# Fitting a minibinder to a DUF2059 protein from Amorphus

A proline sits within a helix of our target, the DUF2059 domain-containing protein from Amorphus, its nonpolar ring flanked by acidic side chains. Against this surface lies a 74-residue minibinder. None of its versions has been made or assayed, so structures and outcomes alike are computed predictions.

The target sequence: MLCSKWCRIPGAAVAVMLAFAAAPEVHAQSQNSAQQDEDNFSPEHLRAARRTVEAAQVAQSFDEILPTIAEQTQTLFTRSYPSLTAQIEETTTQVAIEMAQRRPQLDMTVEKIWARRFTIEELNQIADFYETPTGEKLAELGPSISALSIGASKQWADAISTEMVEEVRQRLRAQGLPL

The starting binder: DDDDDDDDDDDEVLERILKYVKYAVKLLFKLIKRIIKKDKDDDDGDDDTKKKIIKLIDIALKQIPEYILEQLNQ

Predicted complex (target, then binder):
Amino acid sequence: MLCSKWCRIPGAAVAVMLAFAAAPEVHAQSQNSAQQDEDNFSPEHLRAARRTVEAAQVAQSFDEILPTIAEQTQTLFTRSYPSLTAQIEETTTQVAIEMAQRRPQLDMTVEKIWARRFTIEELNQIADFYETPTGEKLAELGPSISALSIGASKQWADAISTEMVEEVRQRLRAQGLPL
Amino acid sequence: DDDDDDDDDDDEVLERILKYVKYAVKLLFKLIKRIIKKDKDDDDGDDDTKKKIIKLIDIALKQIPEYILEQLNQ
Repeated sequence: MLCSKWCRIPGAAVAVMLAFAAAPEVHAQSQNSAQQDEDNFSPEHLRAARRTVEAAQVAQSFDEILPTIAEQTQTLFTRSYPSLTAQIEETTTQVAIEMAQRRPQLDMTVEKIWARRFTIEELNQIADFYETPTGEKLAELGPSISALSIGASKQWADAISTEMVEEVRQRLRAQGLPL
Repeated sequence: DDDDDDDDDDDEVLERILKYVKYAVKLLFKLIKRIIKKDKDDDDGDDDTKKKIIKLIDIALKQIPEYILEQLNQ
């Protein structure tokens, strides 16, 4: 009786894993791909990933990283040395402009993340979609839709938690329990 | 066969330069935008804002061409 209650959850999790009955192919690909994928993408595969990343506007927020860090760095030093504000601003700007040359490292890392997950044909299909008017709208609005959806789920979870506690308390009291 | 190797090296240097210029110019405009946004808070004069923007532009006009020349010489 007790074992049947607790065993149902593990059985569902195992069934999900076993639903990928292509395990020999997926298993061999996963093991070898995990060690070789970092360096083994063809130039064509990386170009398809780049096209898709650009079309989906995945890297749009990356343009804010250097300006934000530069502003934080200026604040860090100016707070301690306010009389040096002009030199701090000038030096921080010089360093930030120099570090713009490091942005391609991030772009390549992101392109490899996509290339590891998708074939060339799949990447081109995804890019084709995002290059439509509807695809462009989804790429632009996607982050805000996701953020609003997460916020709504948190509000829903809070309401469900409050109602569940009250309903459980009421049912336990109806059973004569002192809750 | 060997002719393609020379073209590939030039393309890589050019692509690296173009990416750097793109990102450096984007950074410059975002820094200018942040200075203008702070001016709307009425703590500065128009002179101070203009001086900061001119200084950013002067820095970029020195550093960006310096990088380009450095990449072309390597």

The binder's first helix lays Leu27, Lys30, Leu31 and Arg34 against that proline, target Pro67. Its second helix runs along target Glu90, Thr93 and Gln94. Each round makes changes to the baseline, the best design so far, and is judged against it.

## Round 1: R34Q

What happens when glutamine replaces binder Arg34? Predicted affinity decreases, and the baseline stays.

Arginine forms salt bridges with target Glu64 and Glu71 and a hydrogen bond with Thr68. Glutamine touches target Pro67 and Glu71 and hydrogen-bonds to the proline's backbone, but a neutral amide probably cannot make up for the lost charge pairing.

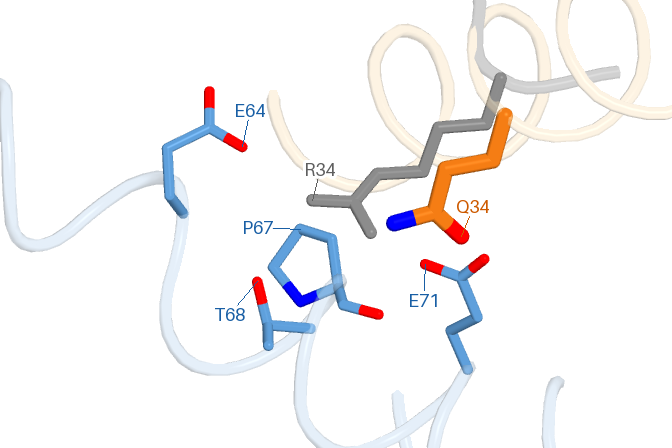
R34Q beside target Glu64, Pro67, Thr68 and Glu71, with the old side chain gray, the new one orange and target residues blue. The close-ups each come from a single predicted structure, whose polar contacts are dashed; the text follows the consensus of the predictions, so the two can differ.

## Round 2: K19R, L27A and K52E

How do K19R, L27A and K52E fare together? The variant ranks far lower and is dropped.

It has no reliable placement on the target, leaving only the old contacts as clues. Binder Leu27 rests on target Leu66, Pro67, Ala96 and Ile97, a hydrophobic patch that alanine would probably underfill. Binder Lys52 lies near target Glu89, which could repel a glutamate, while position 19 remains positive beside target Arg50. Any of these could contribute.

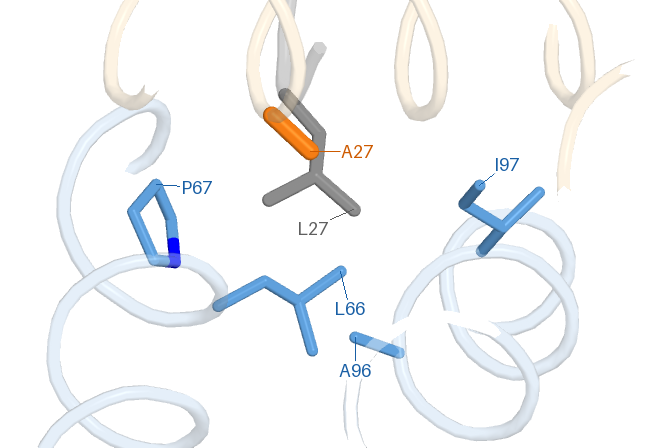
L27A, overlaid on the earlier design's pose, with target Leu66, Pro67, Ala96 and Ile97.

## Round 3: Q63E

Does turning binder Gln63 into glutamate matter? Predicted affinity is about the same, so glutamine stays.

On the second helix, Gln63 hydrogen-bonds to the backbone of target Gln94 and leans on Gln94 and Ile97. Glutamate retains only the Ile97 contact, suggesting that the hydrogen bond contributes little.

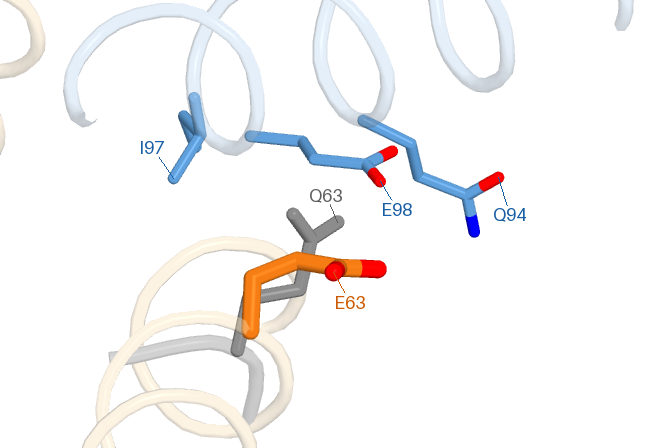
Q63E with target Gln94, Ile97 and Glu98.

## Round 4: K30L and I54Q

What comes of pairing K30L with I54Q? The pair is predicted to stabilize the complex, and both changes enter the baseline.

Binder Leu30 gives up lysine's salt bridge with target Glu64 but still lies against Asp63, Glu64 and Pro67. Binder Tyr23 gains a hydrogen bond to the backbone of target Asp63, while binder Gln63 leaves target Ile97. Leucine may suit the proline ring better. Position 54 has no lasting target contact either way, although an indirect effect remains possible.

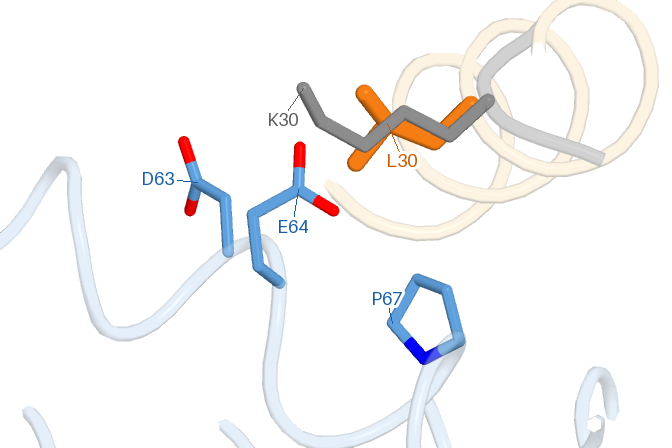
K30L with target Asp63, Glu64 and Pro67.

## Round 5: K52R

Is arginine any different from lysine at binder position 52? Yes: predicted affinity increases, and K52R is carried forward.

Lysine only grazes target Glu89, whereas arginine forms a salt bridge with it. Binder Leu56 also comes into contact with that glutamate. Since the charge is unchanged, arginine's longer reach and broad guanidinium group are the likely explanation.

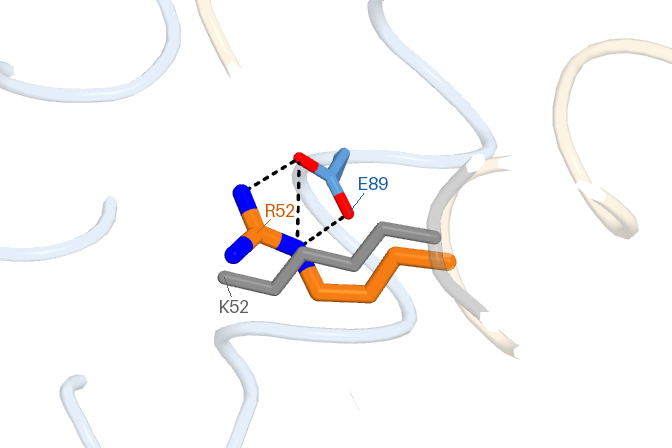
K52R with target Glu89.

## Round 6: G45S, L56K and Y67F

Where do G45S, L56K and Y67F take the design? It ranks higher and becomes the baseline.

Binder Leu56 merely rests against target Glu89 and Thr93. Lysine offers a salt bridge to the former and a hydrogen bond to the latter, plausibly a better match for this polar spot. Binder Phe67 keeps tyrosine's contact with target Gln101, and loop position 45 stays off the interface. Binder Arg34 and Arg52 also settle against target Thr68 and Glu89, respectively. Lys56 is an appealing explanation, but its effect is not isolated.

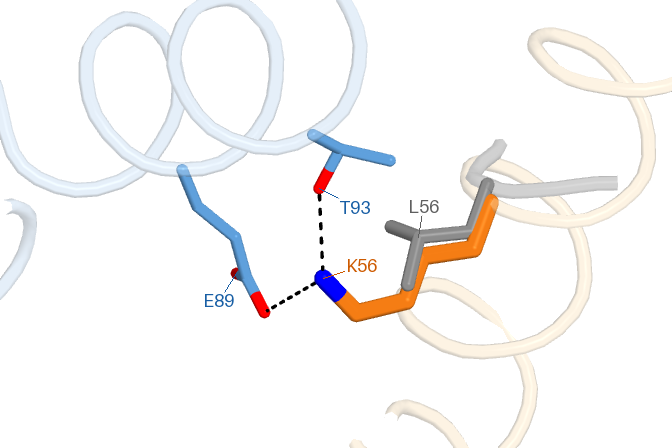
L56K with target Glu89 and Thr93.

## Round 7: V13A

What if binder Val13 shrinks to alanine? The ranking hardly moves, and valine is retained.

Neither side chain engages the target steadily from this early part of the first helix. Binder Arg34 stops packing against target Thr68, apparently at little cost.

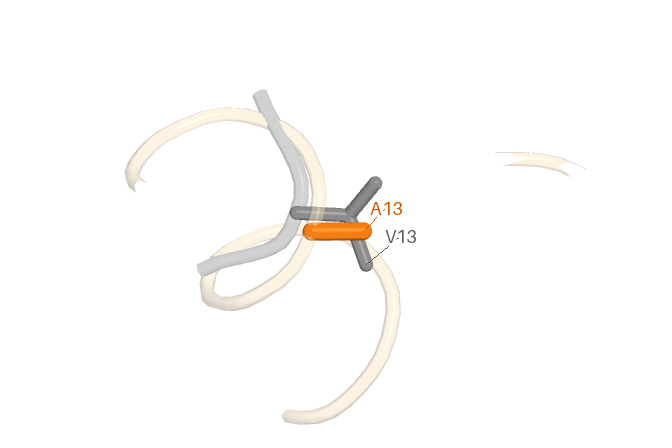
V13A, with no target residue near enough to draw.

## Round 8: R52W

How does tryptophan do in place of binder Arg52? The variant is expected to be a much weaker binder, so arginine stays.

The salt bridge and packing with target Glu89 give way to a glancing touch. Binder Gln63 regains target Ile97, without rescuing the result. Alongside round 5, this suggests that position 52 needs a positive charge that reaches the glutamate, and that bulk is no substitute.

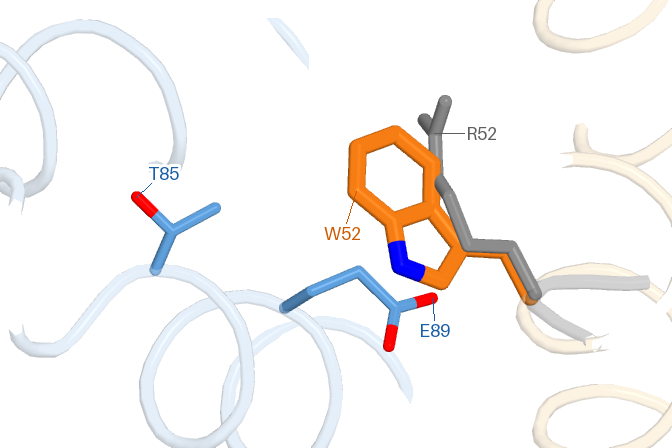
R52W with target Thr85 and Glu89.

## Round 9: K19R and I64Y

What is the effect of K19R combined with I64Y? Predicted affinity decreases sharply, and neither change is kept.

Binder Arg19 gains a salt bridge with target Glu111 but presses against the like-charged Arg50. Binder Tyr64 packs against target Ile97, which isoleucine only brushes. Meanwhile, binder Tyr20 loses its hydrogen bond to that residue's backbone, and binder Leu27 loses target Ala96. Repulsion, crowding or both may outweigh the new contacts.

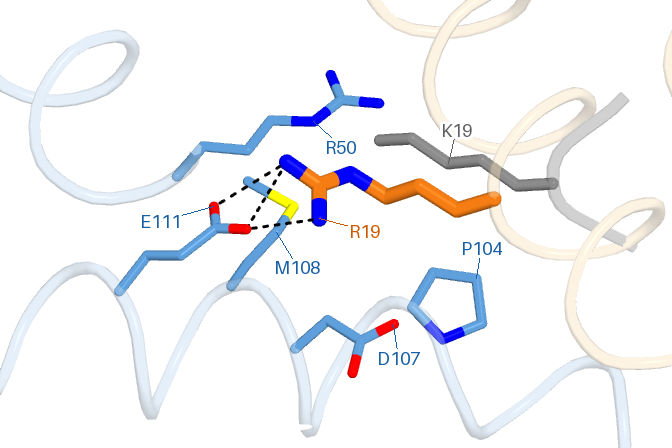
K19R with target Arg50, Pro104, Asp107, Met108 and Glu111.

## Round 10: E15R, Y23F and L31P

How does the design respond to E15R, Y23F and L31P? It ranks far lower, leaving the baseline in place.

No trustworthy bound arrangement emerges. Binder Leu31 normally touches target Pro67, and proline, lacking a backbone NH, could disrupt the first helix there. Phenylalanine at 23 removes the hydroxyl available to bond with target Asp63's backbone. Binder Glu15 has no stable target contact in the baseline. Helix damage is plausible, but the changes cannot be separated.

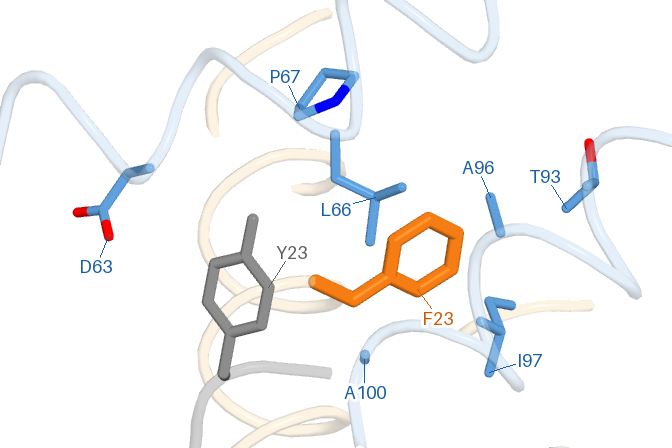
Y23F, overlaid on the earlier design's pose, with target residues including Asp63, Leu66, Pro67 and Ala100.

## Round 11: Y23S, L30M and R52E

What about Y23S, L30M and R52E? Together they are predicted to destabilize the complex greatly, and they are discarded.

Binder Glu52 puts a negative charge beside target Glu89, replacing the salt bridge. Binder Ser23 keeps target Ala100 and Arg103 but loses Asp63, as does binder Met30. Binder Tyr20's hydrogen bond to target Ile97 and binder Lys55's contact with target Glu90 also disappear. Repulsion fits the other results at position 52, though the thinner packing may matter too.

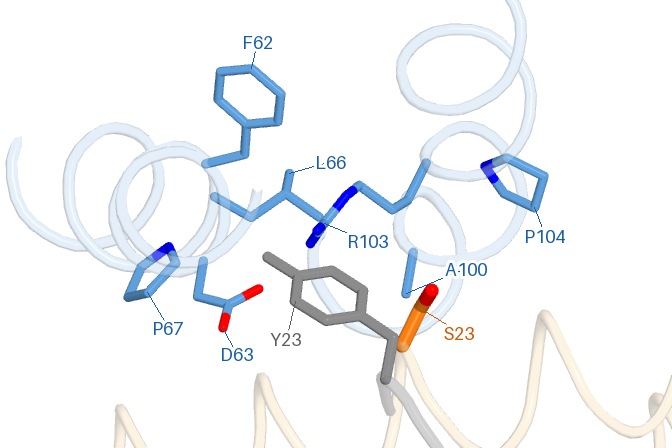
Y23S with target residues including Asp63, Ala100 and Arg103.

## Round 12: Y20Q, Y23P and K55R

Which way do Y20Q, Y23P and K55R move the prediction? Predicted affinity decreases steeply, and the baseline holds.

Binder Gln20 hydrogen-bonds to target Gln101 but gives up tyrosine's packing and its bond to Ile97's backbone. Binder Pro23 loses target Asp63 and may distort its own helix. Binder Arg55 gains a salt bridge with target Glu90, yet binder Arg34, Arg52 and Lys56 all shed some packing. Losing the aromatic rings probably costs more than the new contacts return.

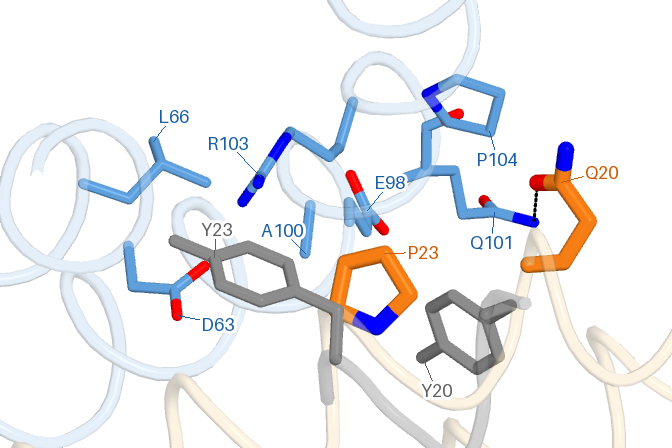
Y23P and Y20Q with target residues including Asp63, Ala100, Gln101 and Arg103.

## Round 13: D41K

Does swapping binder Asp41 for lysine register? The variant ranks about level with the baseline and is not adopted.

Neither residue, late in the first helix, holds a target contact. Added positive charge seems to do little without a partner in reach.

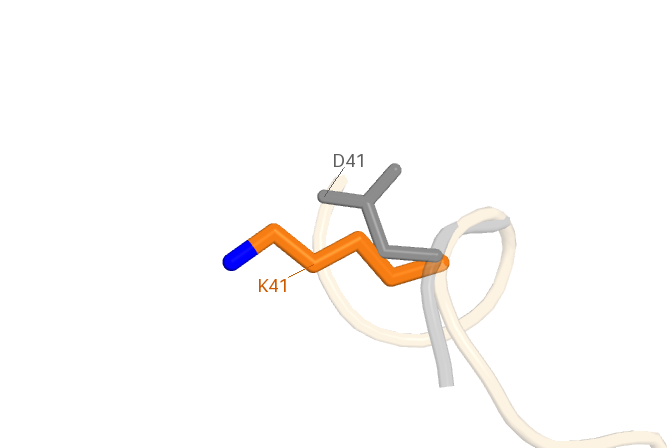
D41K, with no target residue close enough to show.

## Round 14: V21T and L61A

What follows from V21T and L61A, one in each binder helix? A weaker binder is expected, and the pair is set aside.

Neither position contacts the target steadily, before or after, and binder Gln63 even regains target Ile97. The contacts do not explain this result. One possibility is that these hydrophobic residues support the binder's own fold.

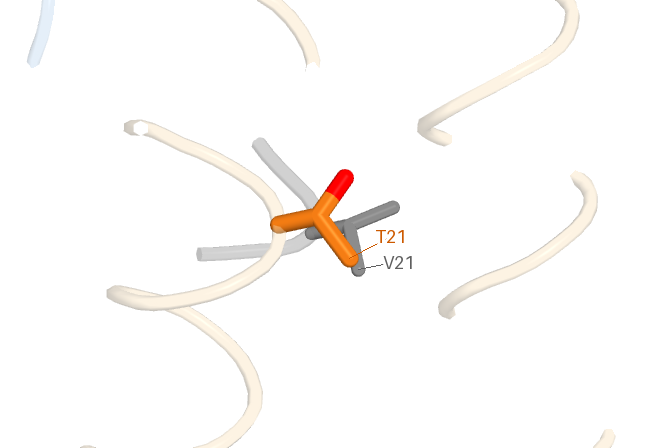
V21T, with no target residue in drawing range.

## Round 15: D8E and E66K

Do D8E and E66K shift the balance? Predicted affinity is essentially unchanged, and the baseline stays as it is.

One change preserves a charge and the other reverses one, but both binder positions remain without a steady target partner, which probably explains the tolerance.

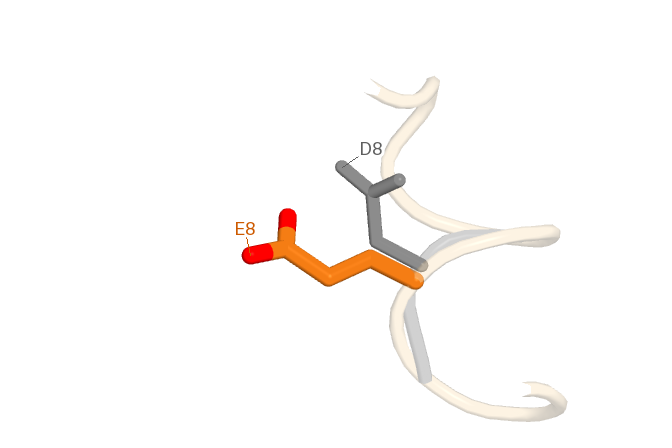
D8E, with no target residue near enough to appear.

## Round 16: L30E and F67L

How does a design with L30E and F67L compare? It ranks far lower and is not kept.

The variant cannot be placed on the target with confidence. In the baseline, binder Leu30 touches target Asp63, Glu64 and Pro67, so glutamate would likely meet repulsion there. Replacing binder Phe67 could also reduce packing against target Gln101.

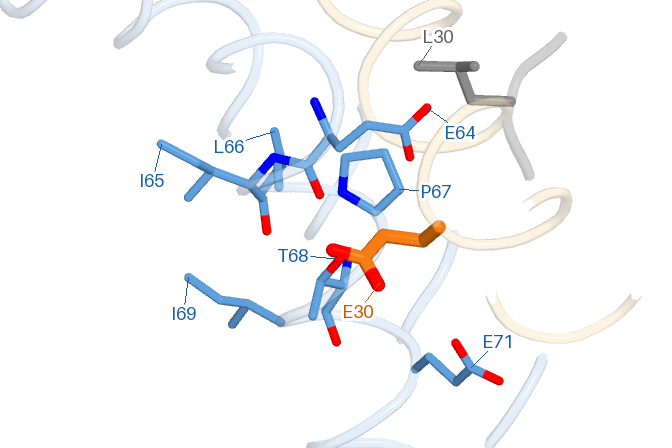
L30E, overlaid on the earlier design's pose, with target residues including Glu64, Pro67, Thr68 and Glu71.

## The design with K30L, G45S, K52R, I54Q, L56K and Y67F

The best design overall is the baseline from round 6. It ranks far higher than the start, and its interface is predicted with confidence.

Its sequence: DDDDDDDDDDDEVLERILKYVKYAVKLLFLLIKRIIKKDKDDDDSDDDTKKRIQKKIDIALKQIPEFILEQLNQ

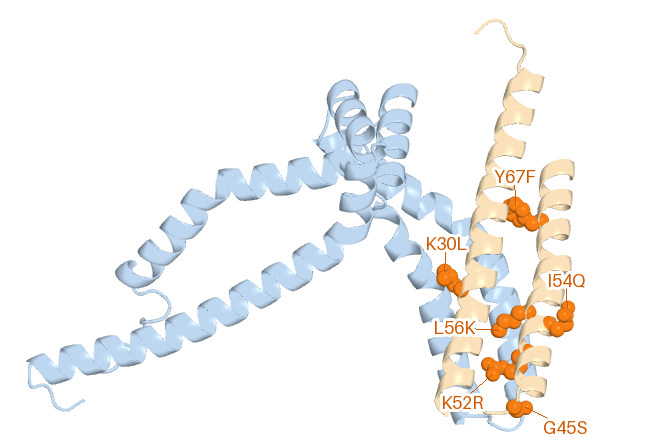
The whole final complex, with the target pale blue, the binder pale orange and side chains that differ from the start as orange spheres.

## What this target wants from a binder

The predictions favor a nonpolar center bordered by well-placed positive charges. Binder Leu27, Leu30 and Leu31 cover target Pro67, with Leu27 extending to target Ala96 and Ile97. Binder Tyr20 and Tyr23 combine ring packing around target Ala100 with hydrogen bonds to the target backbone. Support for these leucines and tyrosines comes from contacts and combined changes, so their individual worth is uncertain.

The clearest preferences, each tested alone, are arginine at binder position 34, facing target Glu64 and Glu71, and arginine at 52, facing target Glu89. Binder Lys26, Lys38 and Lys56 add salt bridges to target Asp63, Glu71 and Glu89, respectively, while binder Ile59 and Phe67 supply packing along the second helix.

The predictions disfavor giving up either arginine. They also rank designs lower when the changes include an acid at binder position 30 or 52, proline in the first helix, small residues at 23 or 27, or larger ones at 19 and 64. Positions away from the interface mostly tolerate change, but hydrophobic side chains at 21 and 61 appear worth keeping.